Side-chain edits in a minibinder against UPF0262 protein CC_2345

The target was UPF0262 protein CC_2345, with the sequence: MSTDARANHRIKSIEIDEESLAAASRDQEQERQVAIFDLLEGNYFEPAEAGDGPYDVRLSLIENRLAFDIASAGHARRHLLSLSPFRGVIKDYFLICDSYYSAIRNSSPQQIEALDMGRRGLHNEGSNLLRERLEGKVKTDLDTARRLFTLICALHWRG

The starting minibinder had the sequence: MKYPKLLLIILQVLDAEGFDLTEEISELQNLMESGEITDEKARKIMLRGVRKVREQKEAQEANQ

This is the structural model for those sequences.
Amino acid sequence: MSTDARANHRIKSIEIDEESLAAASRDQEQERQVAIFDLLEGNYFEPAEAGDGPYDVRLSLIENRLAFDIASAGHARRHLLSLSPFRGVIKDYFLICDSYYSAIRNSSPQQIEALDMGRRGLHNEGSNLLRERLEGKVKTDLDTARRLFTLICALHWRG
Amino acid sequence: MKYPKLLLIILQVLDAEGFDLTEEISELQNLMESGEITDEKARKIMLRGVRKVREQKEAQEANQ
């Protein structure tokens, strides 16, 4: 089995600085833990100027910016991601999610299918935006960007 | 033409929830009827509609 340099470019652990966020409900905390678990099952995360992986990451919210504090093998680096460009897509995503969950109980299969496709489409839009906004800061793939976008949504940031 | 039809359904569901999406629904229907519709055009119209709903909800919440 070969050791691939890309195999070391992964998040090994991730935690959220809860003091930087509004207090989370039990459901929100569970949502975050699921998102973290899914991300850690497999990811490609190659941060600029952060040394070799794998990485321990701490997420903090600082004035509508998400700080990635990235640590590995004697190296530490912070990259900042503005959340302002995501405000619309995150709000639109939650809006469609609300309609989807309501439709499961009260609507035709065709309406449920349409809302589910809309929900997935908005999630993909947010994931692609995230990958674009990480350019120059973190190299990643689309699957990892999807899982990171889910985690960002799970922060329930009110920007 | 399954994708544009599903996006039209999304707009119709949101319209039925009380948000005025007459322009977006008409625009999408007209493009579908003329054969000028593409998946990208349909997506842009749907996103504009969803943004319009979001803005209306925010305005209602601010007036509560």
């Amino acid at each position: 089995m070969s050791t691939d340099a890309r195999a070391n470019h992964r998040i090994k652990s991730i935690e959220i600085d809860e003091e930087s966020l509004a207090a989370a409900s039990r459901d929100q905390e569970q949502e975050r833990q699921v998102a973290i678990f899914d991300l850690l099952e497999g990811n490609y995360f190659e941060p600029a100027e952060a040394g070799d992986g794998p990485y321990d990451v701490r997420l903090s919210l600082i004035e509508n910016r998400l700080a990635f504090d990235i640590a590995s093998a004697g190296h530490a680096r912070r990259h900042l991601l503005s959340l302002s460009p995501f405000r619309g897509v995150i709000k639109d995503y939650f809006l469609i999610c609300d309609s989807y969950y309501s439709a499961i109980r009260n609507s035709s299969p065709q309406q449920i299918e349409a809302l589910d496709m809309g929900r997935r489409g908005l999630h993909n839009e947010g994931s692609n935006l995230l990958r674009e906004r990480l350019e120059g800061k973190v190299k990643t793939d689309l699957d990892t960007a999807r899982r990171l976008f889910t985690l960002i949504c799970a922060l329930h940031w009110r920007g | 033409m399954k994708y544009p039809k599903l996006l039209l359904i999304i707009l119709q569901v949101l319209d039925a929830e009380g948000f005025d999406l007459t322009e977006e629904i008409s625009e999408l229907q007209n493009l579908m009827e003329s054969g000028e519709i593409t998946d990208e055009k349909a997506r842009k119209i749907m996103l504009r509609g969803v943004r319009k709903v979001r803005e209306q909800k925010e305005a209602q919440e601010a007036n509560q």

All structures and effects on binding described here were computed rather than measured, and each outcome reflects how a predicted interface was judged.

Round 1 made the binder edits Leu6→Phe/Val13→Ile, and the variant greatly underperformed the starting design in silico. In the binder's first helix, Leu6 had rested against target Glu113, Ala114 and Met117, and Val13 against target Gln111. The variant could not be placed reliably on the target. Either larger side chain may have crowded the interface.

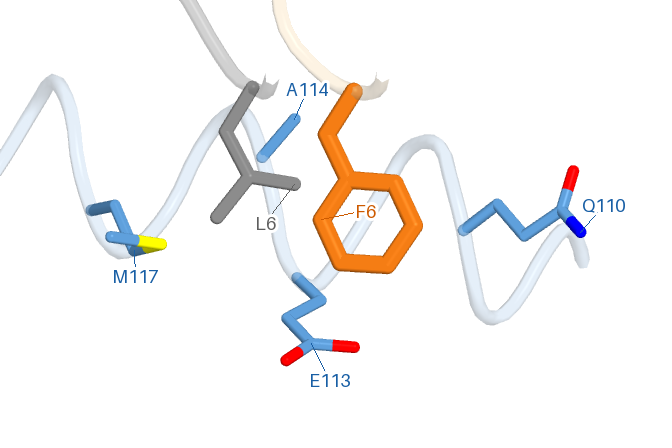
Leu6→Phe near target Gln110, Glu113, Ala114 and Met117, with the old side chain gray, the new one orange and target residues blue. These views use one predicted model apiece and draw its polar contacts as dashes; some don't hold up in repeat predictions, and the text doesn't count them.

In round 2, Lys2→Arg/Lys57→Met underperformed the start by a wide margin. Binder Lys2, in the N-terminal loop, had formed a salt bridge with target Glu113, while Lys57, in the third helix, had only grazed target Leu95. Arginine kept one positive charge and methionine removed the other, but no dependable complex emerged, and neither edit could be singled out.

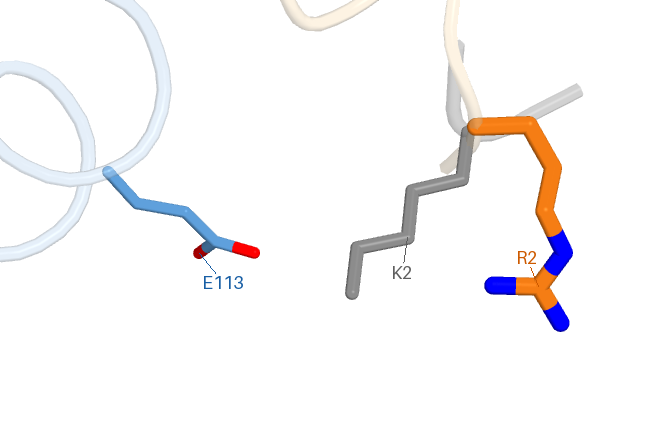
Lys2→Arg near target Glu113, overlaid on the earlier design's pose.

Round 3 tried Arg51→Lys, which heavily underperformed the start. Arg51, in the binder's third helix, had made only marginal contact with target Asp92, yet its replacement left the binding mode uncertain. Since lysine is also positive, charge alone seemed insufficient here.

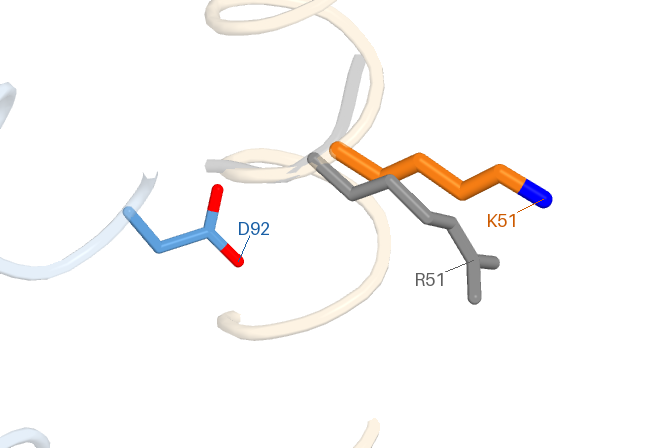
Arg51→Lys near target Asp92, overlaid on the earlier pose.

Arg51→Tyr, in round 4, also greatly underperformed the start. It exchanged the charge near target Asp92 for a neutral ring and gave no reliable complex. Both replacements lacked arginine's guanidinium group, which may have mattered, although the faint original contact did not explain such large effects.

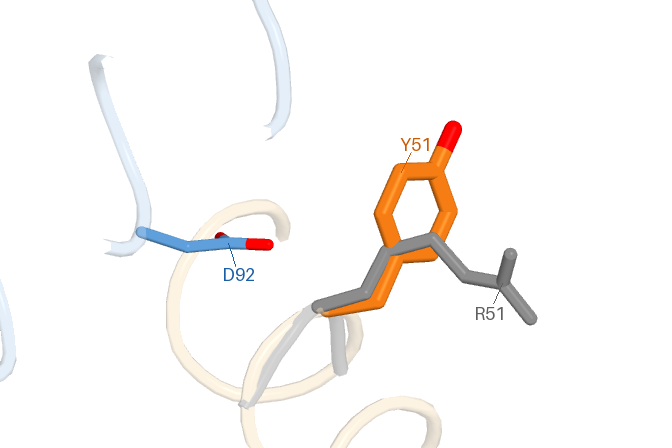
Arg51→Tyr near target Asp92, overlaid on the earlier pose.

With Val53→Ile in round 5, the binder underperformed the start severely. Val53, in its third helix, had lain against target Leu95, whereas the variant's position was unresolved. Isoleucine is similarly hydrophobic and just one carbon larger, so the site probably had little spare room.

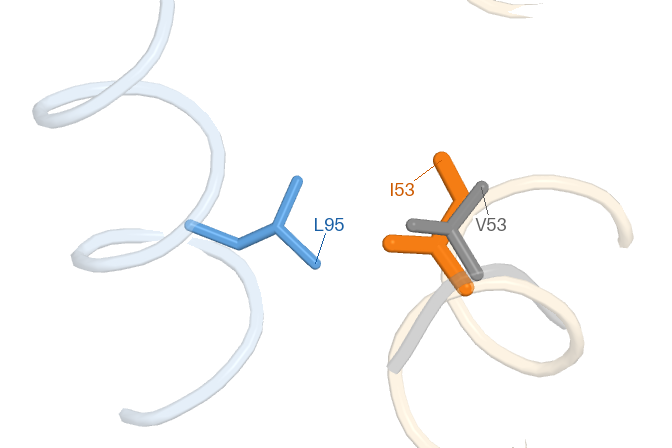
Val53→Ile near target Leu95, overlaid on the earlier pose.

Round 6 introduced Lys57→Phe, and the result underperformed the start by a large margin. An aromatic ring might have suited target Leu95, which the binder's lysine had brushed, but no trustworthy arrangement was predicted. The lost charge or the rigid bulk could have been responsible.

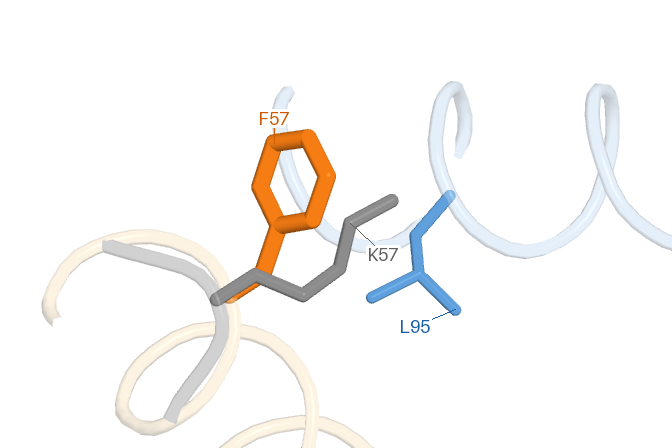
Lys57→Phe near target Leu95, overlaid on the earlier pose.

In round 7, Ile9→Tyr greatly underperformed the start. Binder Ile9, in the first helix, had fitted against target Gln110, Gln111 and Ala114. The variant could not be positioned with confidence, perhaps because the long phenolic side chain did not fit that space.

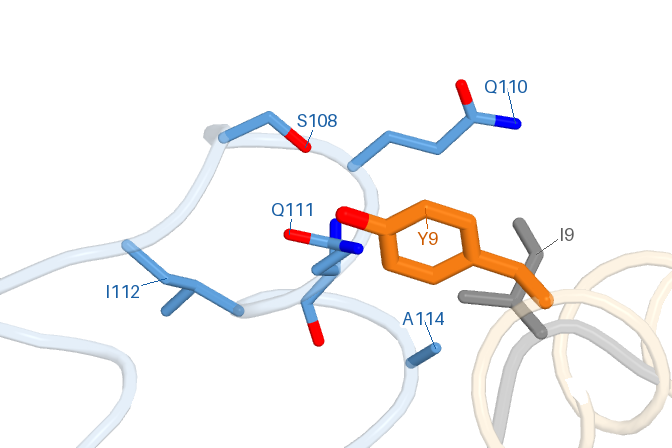
Ile9→Tyr near target Gln110, Gln111 and Ala114, overlaid on the earlier pose.

Round 8 tried Phe19→Tyr, which outperformed the start in silico and became the best design so far. The edit added a hydroxyl group to a ring in a binder loop. Neither side chain touched the target consistently, so the contacts did not explain the gain.

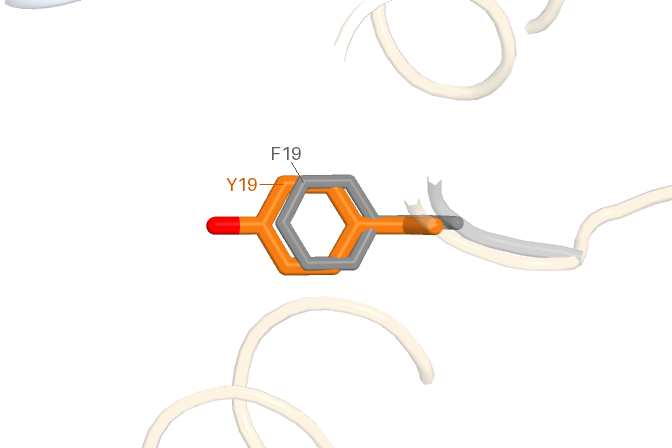
Phe19→Tyr, with no target residue close enough to draw.

In round 9, Val53→Ala greatly outperformed the best design so far and was carried forward with Tyr19. Alanine only skimmed target Leu95, where valine had packed, but binder Tyr19 now settled against that leucine. Trimming the side chain may have made room for the ring. This reading also fitted the isoleucine result: among the three residues tried at position 53, smaller was better.

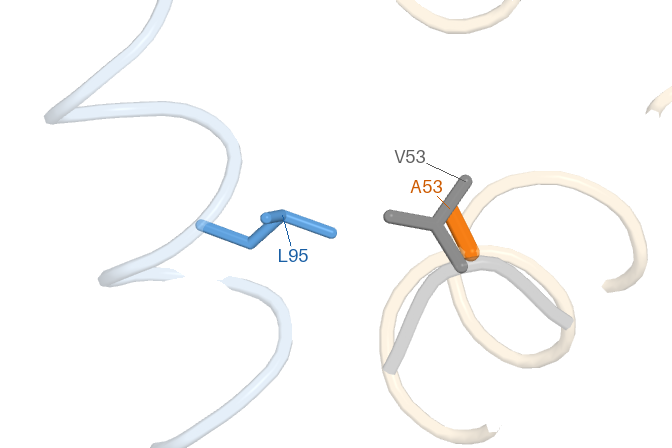
Val53→Ala near target Leu95.

Round 10 combined Leu14→Phe/Arg54→His, and the pair heavily underperformed the best design so far. Binder Leu14, in the first helix, had lightly touched target Ile96 and Ser99. Binder Arg54, in the third, had lain along target Lys91 and formed a salt bridge with Asp92. No reliable complex was predicted. Histidine, shorter and mostly neutral, would be unlikely to keep that bridge, though crowding by phenylalanine was also possible.

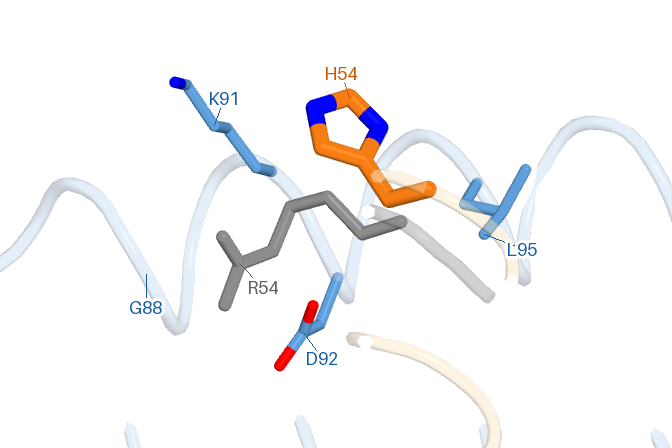
Arg54→His near target Gly88, Lys91, Asp92 and Leu95.

Leu6→Ile/Glu58→Tyr, in round 11, underperformed the best design so far by a wide margin. Binder Ile6 kept leucine's contacts with target Ala114 and Met117 but not Glu113. Nearby, binder Lys2 lost its salt bridge to Glu113, and binder Tyr3 and Leu7 came away from Met117. In the third helix, Tyr58 leaned on target Lys91 without the salt bridge that glutamate had made. Either disturbance could have been costly.

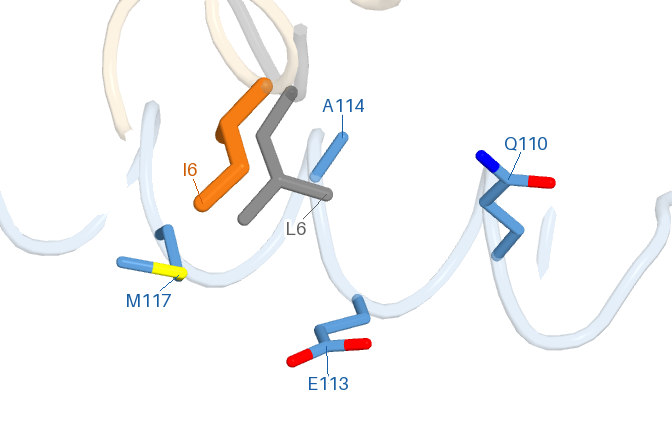
Leu6→Ile near target Gln110, Glu113, Ala114 and Met117.

Round 12 made the edits Leu47→Ile/Val50→Tyr, which greatly underperformed the best design so far. In the binder's third helix, Leu47 had met target Leu122, and Val50 had nestled against target Asp92 and Ile96. The variant's placement was uncertain. A large ring in a valine-sized space was a plausible cause, but the altered branching at position 47 could not be excluded.

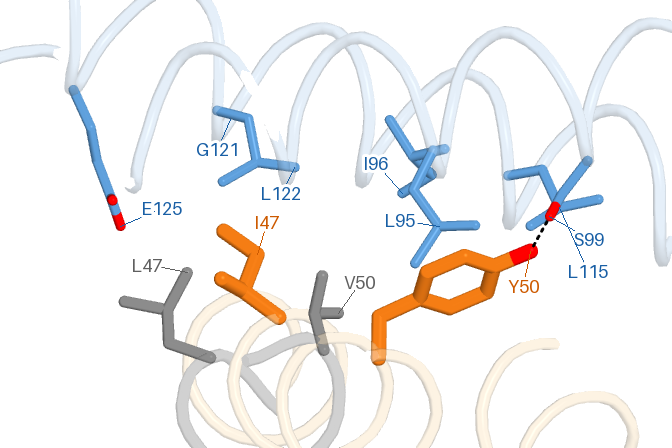
Leu47→Ile/Val50→Tyr near target Leu95, Ile96, Leu122 and Glu125.

In round 13, Asp15→Asn performed about level with the best design so far and was not kept. Neither residue at this first-helix position made steady contact with the target. Elsewhere, binder Leu14 and Leu47 gained contacts with target Ile96 and Glu125, respectively, while binder Lys57 lost a salt bridge it had by then formed with target Asp98. These shifts may have offset one another.

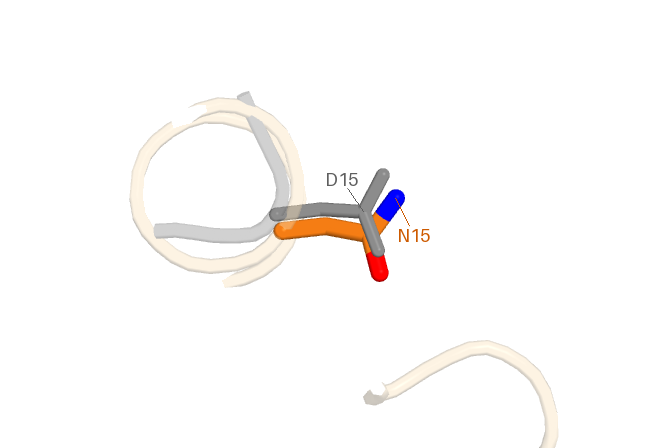
Asp15→Asn, with no target residue close enough to draw.

With Val50→Glu/Glu58→His in round 14, the binder severely underperformed the best design so far. The first edit put a negative charge where valine had touched the target's acidic Asp92 and hydrophobic Ile96. The second removed the charged partner of target Lys91. No dependable complex emerged, and repulsion, charge burial or the missing salt bridge could each have contributed.

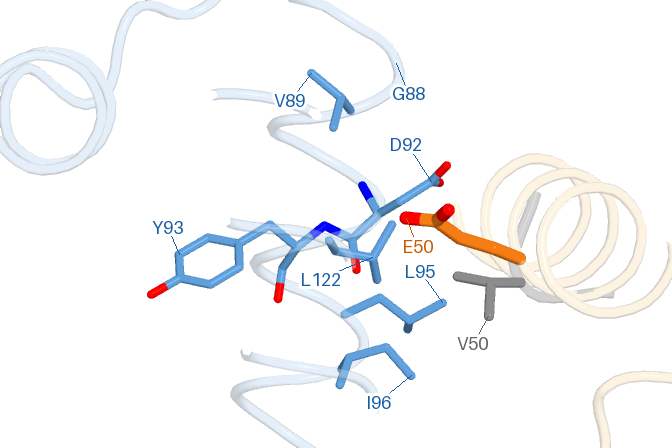
Val50→Glu near target Asp92, Leu95 and Ile96, overlaid on the earlier pose.

Round 15 tested Val13→Ala, which greatly underperformed the best design so far. In that design, binder Val13 reached both Gln111 and Leu115 of the target, whereas alanine reached only Gln111. Because the edit stood alone, it suggested that hydrophobic contact with Leu115 was important, and that the trimming favored at position 53 was no general rule.

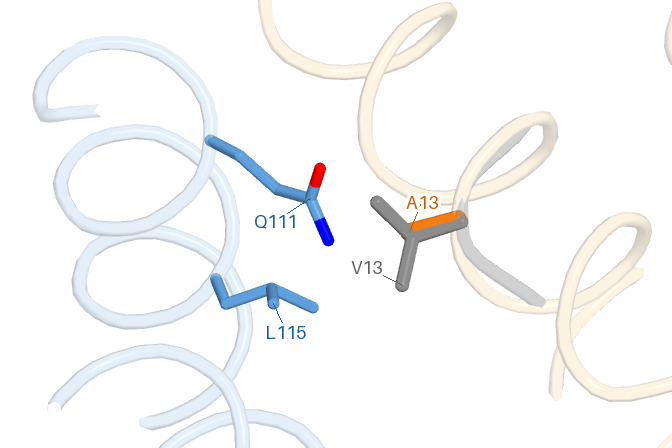
Val13→Ala near target Gln111 and Leu115.

In round 16, Leu7→Val/Ile10→Leu outperformed the best design so far in silico, and both first-helix edits were kept. Binder Val7 largely withdrew from target Met117, while Leu10 retained isoleucine's contacts with target Ala114 and Leu115 and added Ile96. Binder Met1, Leu14 and Met46 gained contacts with target Gln110, Ile96 and Met117, respectively. The salt bridges from binder Lys2 and Lys57 disappeared, as did the packing of Tyr19 against target Leu95. Broader hydrophobic contact may have outweighed those losses, although neither edit was tested alone.

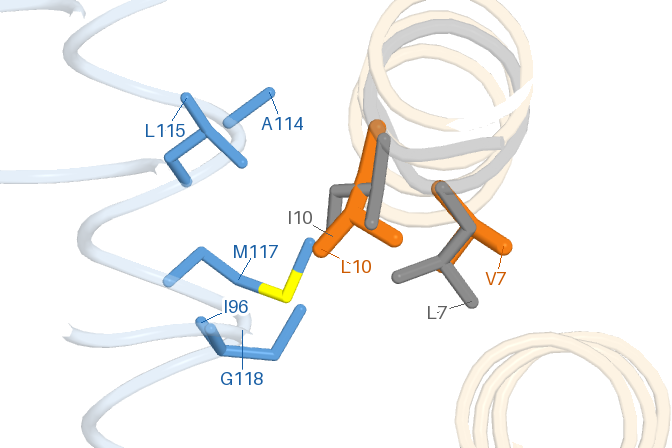
Leu7→Val/Ile10→Leu near target Ile96, Ala114, Leu115 and Met117.

Met1→Ser/Leu6→Met, in round 17, roughly matched the best design so far and was set aside. At the binder's N-terminus, serine gave up the contact with target Gln110, and binder Met46 parted from target Met117. Met6 preserved leucine's contacts with target Glu113, Ala114 and Met117, suggesting that a flexible hydrophobic chain could fill the same space.

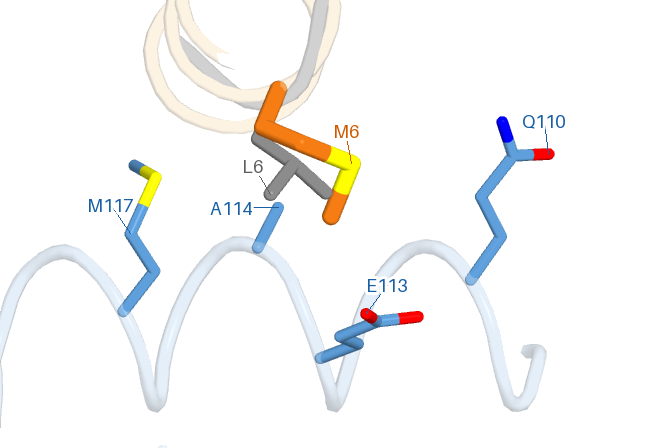
Leu6→Met near target Gln110, Glu113, Ala114 and Met117.

Round 18 introduced Val7→Trp/Leu10→His, and the variant heavily underperformed the best design so far. Binder Trp7 pressed against target Met117 and Gly118. His10 kept leucine's partners, added Gly118 and hydrogen-bonded to the backbone of target Ala114. Binder Lys2 regained its salt bridge, but Met1, Leu14 and Met46 lost contact with target Gln110, Leu95 and Met117, respectively. The new contacts may not have repaid the cost of burying a polar ring or accommodating a bulky indole.

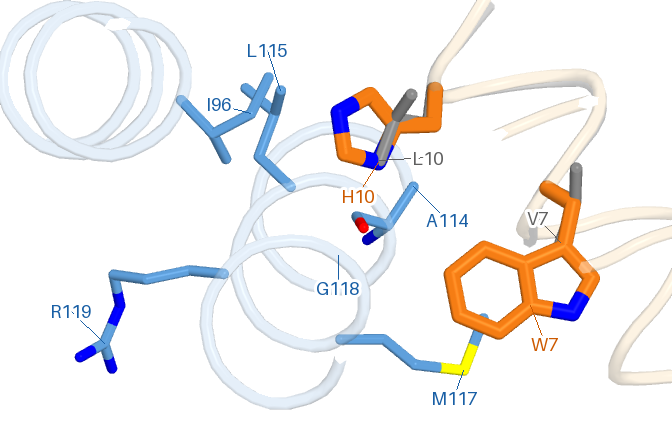
Val7→Trp/Leu10→His near target Ile96, Ala114, Leu115, Met117 and Gly118.

In round 19, Leu47→Val performed about the same as the best design so far and was not adopted. The shorter binder side chain still touched target Glu125 but no longer reached Leu122, so that contact appeared dispensable in this setting.

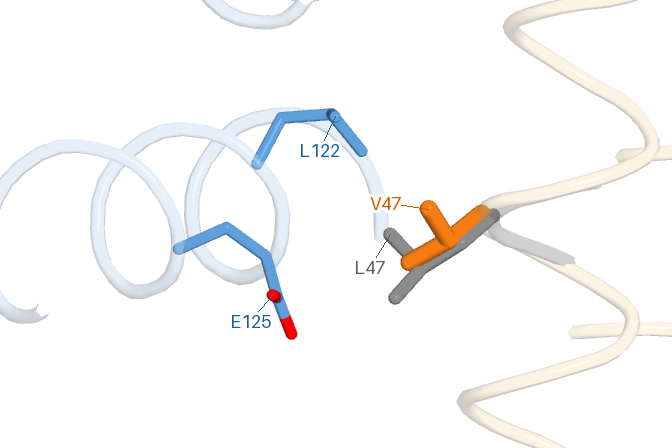
Leu47→Val near target Leu122 and Glu125.

The best design overall came from round 16, carried Leu7→Val/Ile10→Leu/Phe19→Tyr/Val53→Ala, and greatly outperformed the start in silico. Its interface was predicted with confidence, and its sequence was: MKYPKLVLILLQVLDAEGYDLTEEISELQNLMESGEITDEKARKIMLRGVRKAREQKEAQEANQ

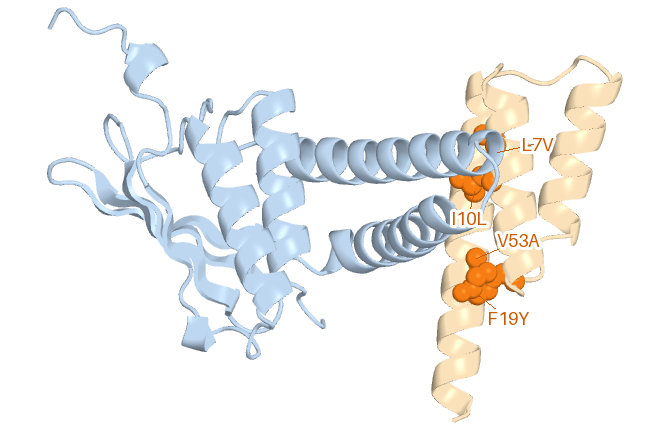
The whole final complex, with the target pale blue, the binder pale orange and side chains that differ from the start as orange spheres.

The predictions favored a binder that met this target with two helices bearing closely fitted aliphatic side chains. On the first, binder Leu6, Ile9, Leu10, Val13 and Leu14 together covered target Leu95, Ile96 and the surface from Gln110 to Met117. Position 6 suited leucine and appeared to accept methionine, position 9 preferred isoleucine to tyrosine, and position 13 needed more than alanine. Leucine at 10 was favored together with valine at 7.

On the third helix, the preferred design kept a compact Val50 against target Asp92 and Ile96 and a small alanine at 53, while position 47 tolerated leucine or valine. Polar contacts bordered this packing: binder Arg43, Arg54 and Glu58 formed salt bridges with target Glu125, Asp92 and Lys91, respectively, and Glu17 of the first helix hydrogen-bonded to target Ser99. Binder Arg51 and Tyr19 were also favored, though neither was a main contact in the final complex.

The predictions argued against enlarging position 53 and against placing aromatic rings at the helical contact positions tested. Variants that put a polar residue at 10 or 50, or removed the charge at 54 or 58, also fared much worse, although that evidence came only from paired edits.